Minibinder design against a bacterial polymerase nucleotidyl transferase domain

The surface covered by the binder consists of one helix of the target, the loop and short strand that follow it, and a second loop nearby. The target is a bacterial protein containing a polymerase nucleotidyl transferase domain, and the binder is a helical miniprotein of 70 residues. All structures and binding effects described here are computed, not measured.

Target sequence: MKLSREEEIWLRAYCDELKKQLPGQIDRLSVFGSKARGKTHLESDLDILVIINSENASQKREARRIGYFLAADGKVIPSIIAYSRQEWDRRKSSGSSFRRAVERDEVRIL

Starting binder sequence: SAEEIFERLLEIARNEPSPNAVSEAIDALADLSPTAIDELMTAAMTSDDEEADSVIRLILRASRYLRRNR

In silico complex, binder last:
Amino acid sequence: MKLSREEEIWLRAYCDELKKQLPGQIDRLSVFGSKARGKTHLESDLDILVIINSENASQKREARRIGYFLAADGKVIPSIIAYSRQEWDRRKSSGSSFRRAVERDEVRIL
Amino acid sequence: SAEEIFERLLEIARNEPSPNAVSEAIDALADLSPTAIDELMTAAMTSDDEEADSVIRLILRASRYLRRNR
């Protein structure tokens, strides 16, 4: 995994803010995609997976908005995908190509 | 107004293929002051629209482009 200094600062802040605002709600926080593989152009988005305990769409949106608020100065461009645990598990059962690609490359932060 | 530009960006996000959406967002933000961009971001962050997160990302991408190419 290869991140810029700004991306590292953002990721740490995101992890801390998720724990603060959504305590006990976060099953997984991972970096995936090209930056997780360490072979990125600086202009690539920072791909983030968040798995939460809630089926509530508003809580998935809140998890994404926390990350986007921390990125409002434009120094980091996160692309945050949020799933409930149930939605994520269904993708294993269905043989999802997306889930398989993420599992191959992800770097687990939480 | 920030609300009018936000509604424009929602329409862009709903209706344009991804490369066109970024180009349209760059054009929409090109003449805005930093204060106007902050107001636009606030409008997007308070919206319940399903495409609001797509608009947030368009604003971030357009702002990065403009910062690097001005």
């Amino acid at each position: 995994m290869k991140l810029s200094r700004e991306e590292e600062i953002w990721l740490r802040a995101y992890c801390d803010e998720l724990k603060k605002q959504l305590p006990g709600q976060i099953d997984r926080l991972s970096v995936f995609g090209s930056k997780a593989r360490g072979k990125t152009h600086l202009e690539s988005d920072l791909d983030i997976l968040v798995i939460i305990n809630s089926e509530n769409a508003s809580q998935k949106r809140e998890a994404r908005r926390i990350g986007y608020f921390l990125a409002a100065d434009g120094k980091v461009i996160p692309s945050i995908i949020a799933y409930s645990r149930q939605e994520w598990d269904r993708r294993k059962s269905s043989g999802s190509s997306f889930r398989r690609a993420v599992e191959r490359d992800e770097v687990r932060i939480l | 107004s920030a609300e009018e530009i936000f509604e424009r960006l929602l329409e862009i996000a709903r209706n344009e293929p991804s490369p066109n959406a970024v180009s349209e967002a760059i054009d929409a933000l090109a003449d805005l002051s930093p204060t106007a961009i902050d107001e636009l971001m606030t409008a997007a962050m308070t919206s319940d629209d399903e495409e609001a997160d797509s608009v947030i990302r368009l604003i971030l991408r357009a702002s990065r482009y403009l910062r690097r190419n001005r």

Each variant is made from the parent, meaning the best design up to that point, and is compared with it. Substitutions always refer to the binder. The starting design cannot be placed reliably on the target.

The first variant combines P19G and S33P, and predicted affinity is essentially unchanged. Position 19 in helix 2 trades a rigid proline for a flexible glycine, while position 33 in a loop gains a proline. The binding mode remains uncertain, and the starting design stays as the parent.

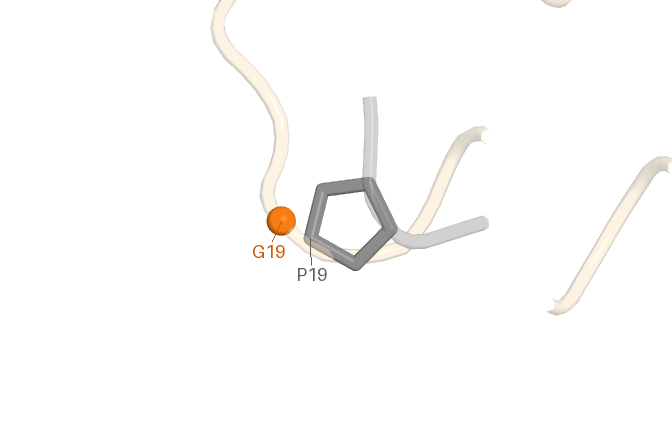
P19G, with no target residue near enough to draw; close-ups show the old side chain in gray, the new one in orange and target residues in blue. Only one of the repeated predictions is pictured each time, with dashes for its possible hydrogen bonds; the text goes by what most predictions agree on, which may be fewer bonds.

With D53Y and R64V, the binder is predicted to bind worse. Both substitutions remove a charge from helix 4, but without a dependable model of either complex, the loss cannot be traced to a contact. Neither is kept.

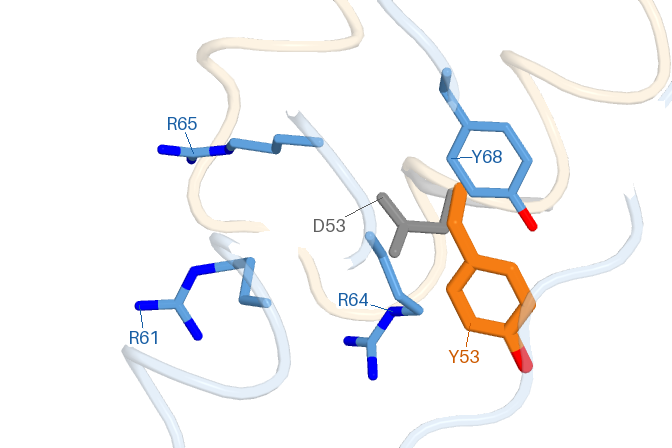
D53Y beside target Arg61, Arg64, Arg65 and Tyr68.

A44V leaves predicted affinity about where it was. The larger, branched side chain in helix 3 does not settle where the binder sits, and alanine stays.

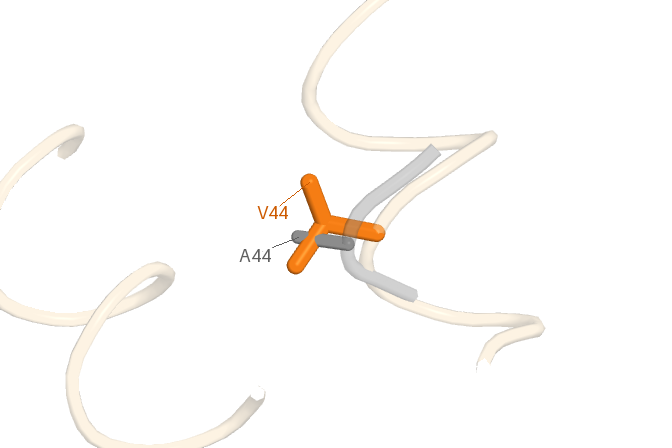
A44V, with no target residue close enough to draw.

The pair D53Q and L60I underperforms in silico. One substitution neutralizes an acid in helix 4, and the other moves a hydrophobic branch closer to the backbone. Placement is still unreliable and the pair is dropped. Both variants lacking binder Asp53 have fared worse, though each carries a second change.

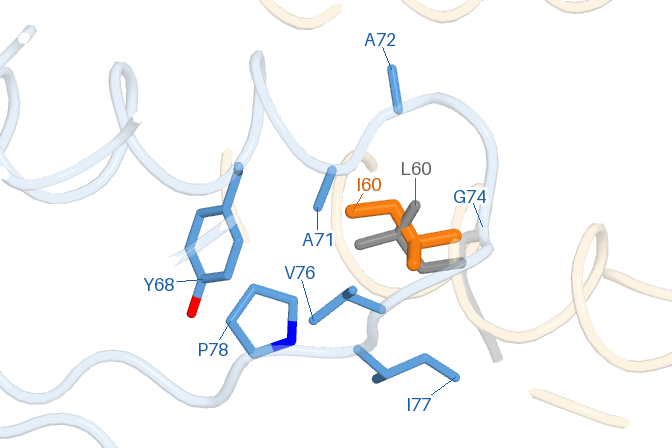
L60I among target Tyr68, Ala71, Ala72 and Ile77.

A52G lowers predicted affinity. Glycine generally weakens helices and may do so in helix 4, but there is no trustworthy interface to inspect. The parent is retained.

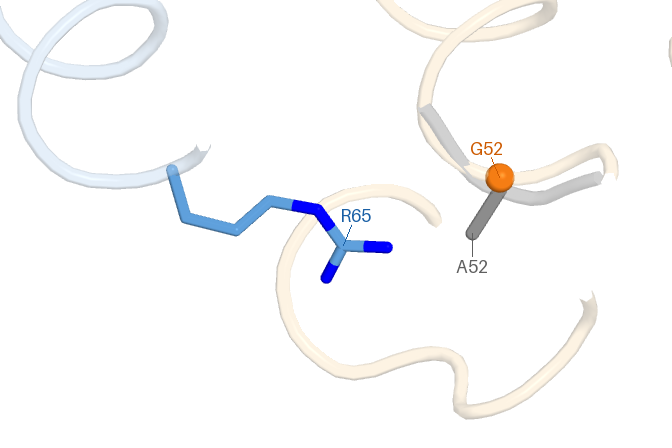
A52G near target Arg65.

R61K together with S63K is predicted to bind better, and a well-defined complex appears for the first time. Both positions are in helix 4. Binder Lys61 forms a salt bridge with target Asp45 and lies against target Ile77, while binder Lys63 donates a hydrogen bond to the backbone of target Ala72. Lysine plausibly suits both sites because its long, flexible stem can rest on nonpolar surface while its amine reaches an oxygen. The credit cannot be divided between the two, and both are carried forward.

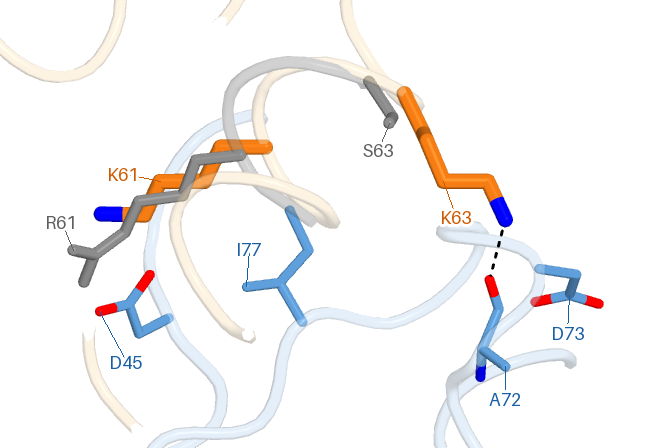
R61K and S63K with target Asp45, Ala72, Asp73 and Ile77.

Predicted affinity rises with M41Y. In helix 3, the methionine only grazes target Ala72, whereas the tyrosine rests against it and hydrogen bonds to the backbone of target Tyr68. A broad ring with a polar tip seems to suit this spot, enough to outweigh two losses elsewhere: the salt bridge from binder Arg57 to target Asp45, and the contact of binder Arg67 with target Lys75. This variant becomes the parent.

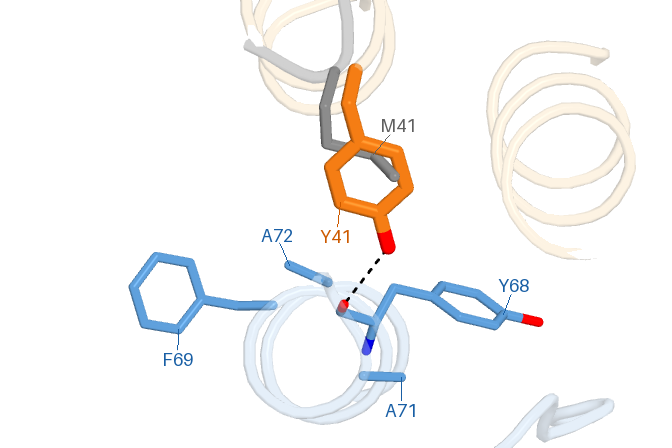
M41Y beside target Tyr68, Phe69, Ala71 and Ala72.

S47D is predicted to destabilize the complex. Position 47, in the loop between helices 3 and 4, keeps its backbone hydrogen bond to target Arg65. Binder Asp49 gains a backbone hydrogen bond to the same arginine and binder Arg57 regains its salt bridge, but binder Asp53 no longer lies against target Arg64. These mixed changes give no clear explanation, and serine stays.

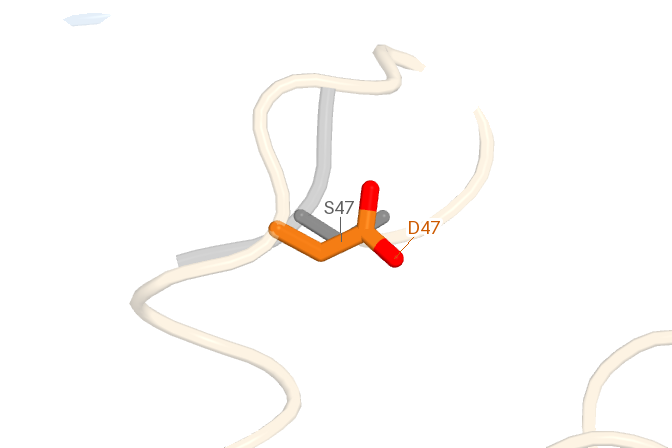
S47D, with no target residue within drawing range.

L60Q is predicted to bind far worse. The leucine in helix 4 nestles against target Ala71, Ala72 and Ile77, and with glutamine the binder no longer has a reliable position at all. The likely cause is a polar amide placed on a hydrophobic patch, where it gives up water without finding good partners. Leucine is retained.

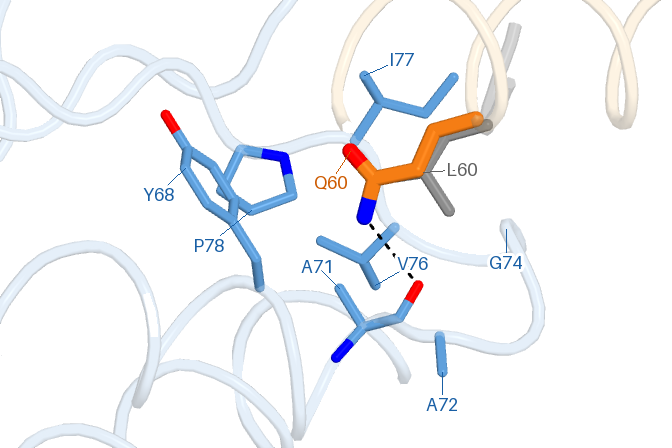
L60Q among target Tyr68, Ala71, Ala72 and Ile77.

When A44L is paired with I56N, predicted affinity falls sharply. Binder Ala44 in helix 3 just brushes target Arg65, and binder Ile56 in helix 4 sits against target Arg65 and Tyr68. The variant loses its defined binding mode and is discarded. Asparagine may forfeit the nonpolar contact, leucine may crowd its surroundings, or both.

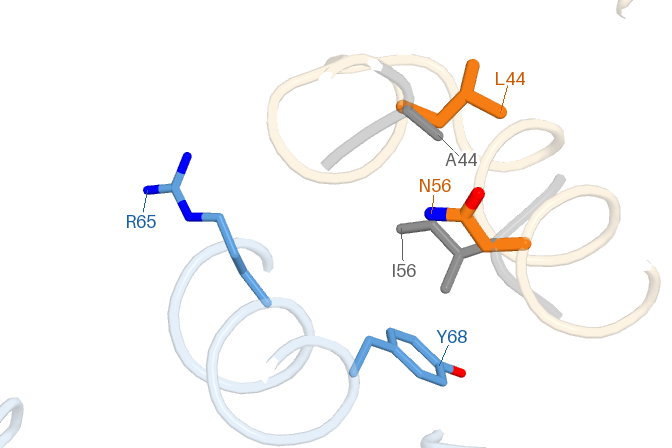
I56N and A44L near target Arg65 and Tyr68.

N15T outperforms the parent in silico. Neither residue at this helix 1 position has a lasting contact with the target, so any effect is presumably indirect. Elsewhere, binder Asp48 comes to lie against target Arg61 and binder Arg67 returns to target Lys75, while binder Lys61 loses its salt bridge to target Asp45. The threonine is carried forward.

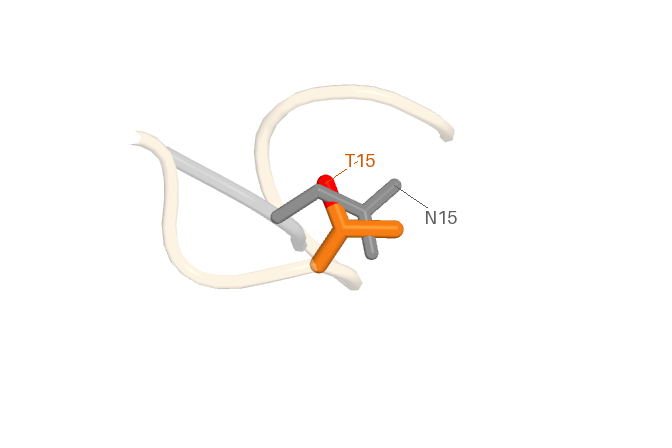
N15T, with no target residue near enough to show.

Combining D48E with R67A makes no real difference to predicted affinity. In the loop, binder Glu48 still touches target Arg61 but lacks the salt bridge that aspartate made. In helix 4, alanine gives up the arginine's hydrogen bonds to the backbone of target Asp73 and Gly74, along with its contact with target Lys75. Either these interactions contribute little or the two changes offset each other. The parent stays.

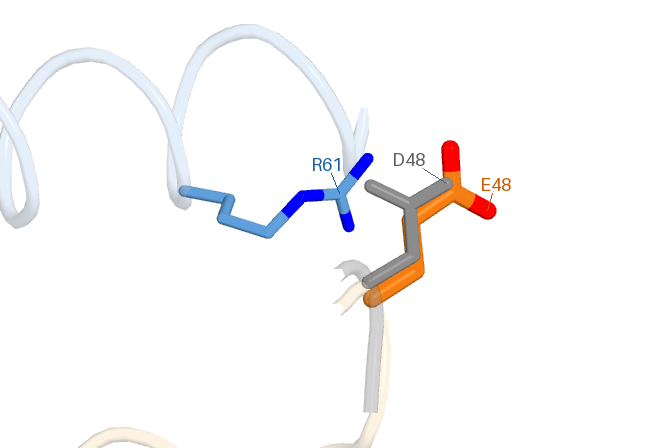
D48E beside target Arg61.

Predicted affinity is much lower with S47I. The backbone hydrogen bond to target Arg65 survives, and the binder even gains interactions: a backbone hydrogen bond from its Asp49 to target Arg65, and salt bridges from its Glu50 to target Arg64 and its Lys61 to target Asp45. The contacts therefore do not explain the result. Since both an acidic and a hydrophobic replacement fare worse, the loop may need the small, neutral serine, which is kept.

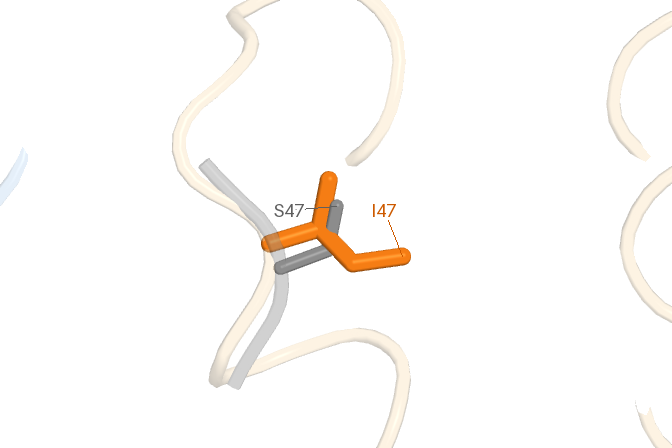
S47I, with no target residue close enough to show.

The variant with M45L and K63Y is predicted to bind much worse. In helix 3, leucine keeps the backbone hydrogen bond to target Arg65 and the contacts with target Tyr68 and Phe69, but it does not lie along Arg65 as methionine does. Binder Tyr63 finds no steady partner, losing the lysine's hydrogen bond to target Ala72 and its contact with target Gly74. Binder Asp48 and Arg67 also let go of target Arg61 and Lys75, respectively, although binder Lys61 regains its salt bridge. Either substitution could be responsible, and neither is kept.

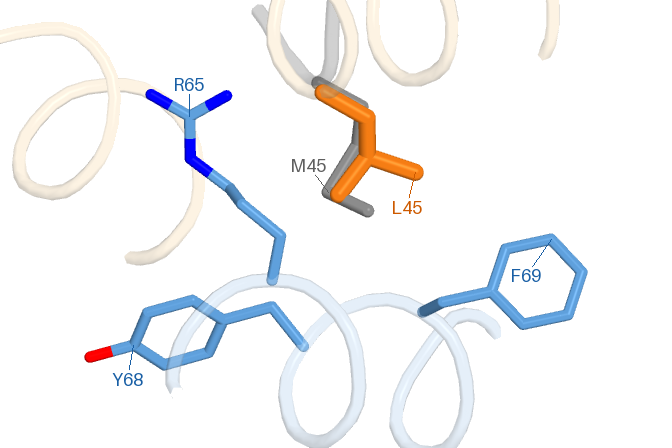
M45L with target Arg65, Tyr68 and Phe69.

L29V combined with D48E is predicted to stabilize the complex. Position 29 in helix 2 has no persistent target contact before or after, and binder Glu48 again touches target Arg61 without the salt bridge. Nothing at the interface accounts for the gain. The smaller valine might adjust the binder's own packing, but neither substitution is tested alone. Both enter the new parent.

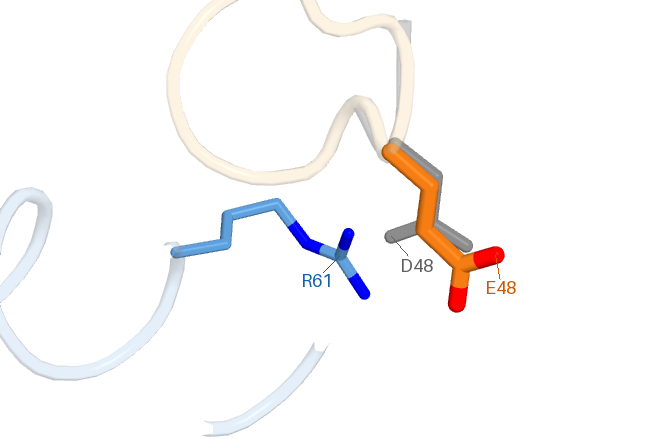
D48E next to target Arg61.

With F6L and M45L, predicted affinity falls. Position 6 in helix 1 makes no steady target contact with either side chain. Binder Leu45 once more loses the close fit against target Arg65, while binder Tyr41 gains contact with target Tyr68 and binder Arg67 leaves target Lys75. The repeated loss suggests that unbranched methionine fits better here, although M45L always has a companion substitution. The parent is unchanged.

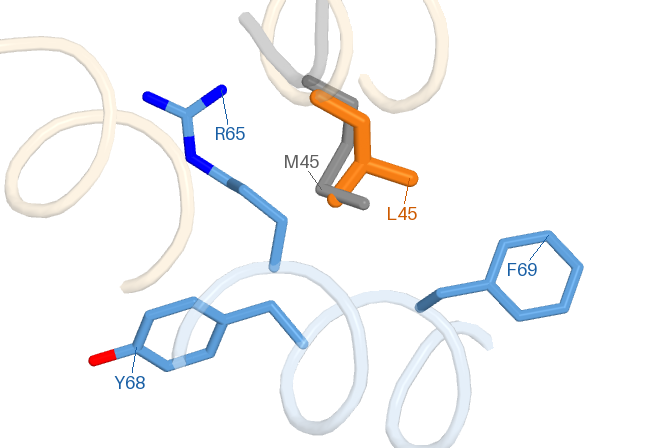
M45L alongside target Arg65, Tyr68 and Phe69.

A52L with R68Q, both in helix 4, underperforms by a wide margin in silico. Binder Gln68 only skims target Glu43, where arginine forms a salt bridge. Binder Leu52 has no more hold on target Arg65 than alanine does, though binder Asp49 gains a backbone hydrogen bond there. The lost charge pair is a plausible cause, but the bulkier leucine may also contribute. Both are rejected.

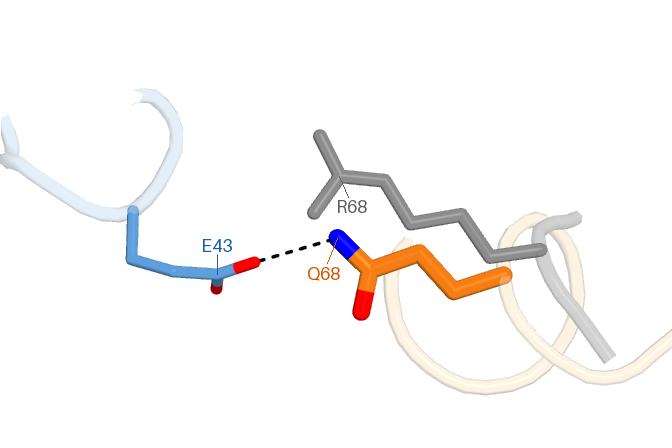
R68Q near target Glu43.

V55A is predicted to bind worse. Neither side chain at this helix 4 position stays in contact with the target, so the cost may come from poorer packing within the binder. Valine is retained.

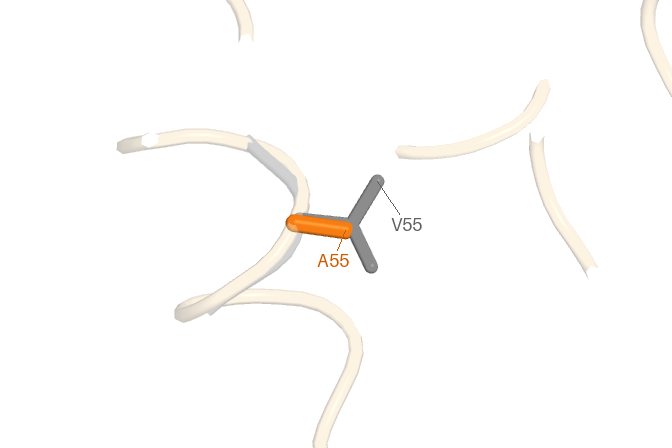
V55A, with no target residue near enough to draw.

The best design overall carries N15T, L29V, M41Y, D48E, R61K and S63K. It is predicted to bind far better than the starting design, and its interface is modelled with confidence.

Final binder sequence: SAEEIFERLLEIARTEPSPNAVSEAIDAVADLSPTAIDELYTAAMTSEDEEADSVIRLILKAKRYLRRNR

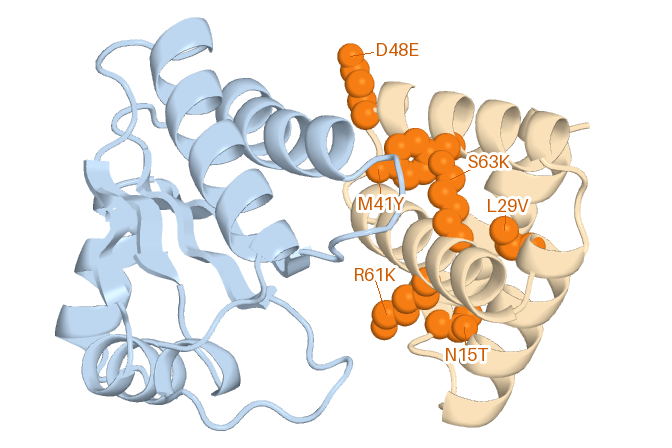
The final complex, with the target in pale blue, the binder in pale orange and side chains that differ from the start as orange spheres.

Against this target, the predictions favor a hydrophobic center supplied by binder helices 3 and 4. The clearest requirement is a nonpolar side chain at position 60, where leucine covers target Ala71, Ala72 and Ile77. Binder Ile56 and Met45 extend this surface over target Arg65 and Tyr68, with the methionine also reaching Phe69. Tyrosine at position 41 adds both nonpolar contact and a hydrogen bond to the target backbone.

Around that center, the models favor complementary charges and long polar side chains. Binder Asp53 pairs with target Arg64 and Arg65, binder Arg57 with target Asp45, and binder Arg64 and Arg68 with target Glu43. Binder Lys61 rests on target Ile77, and binder Lys63 reaches the backbone of target Ala72. Binder Arg67, whose charge sits close to that of target Lys75, appears less important.

The predictions argue against a polar residue at position 60, aspartate or isoleucine in place of binder Ser47, and smaller residues at positions 52 and 55. More tentatively, since the evidence comes from paired substitutions, they discourage asparagine at 56, leucine at 45, and removal of the charges at 53, 63, 64 and 68.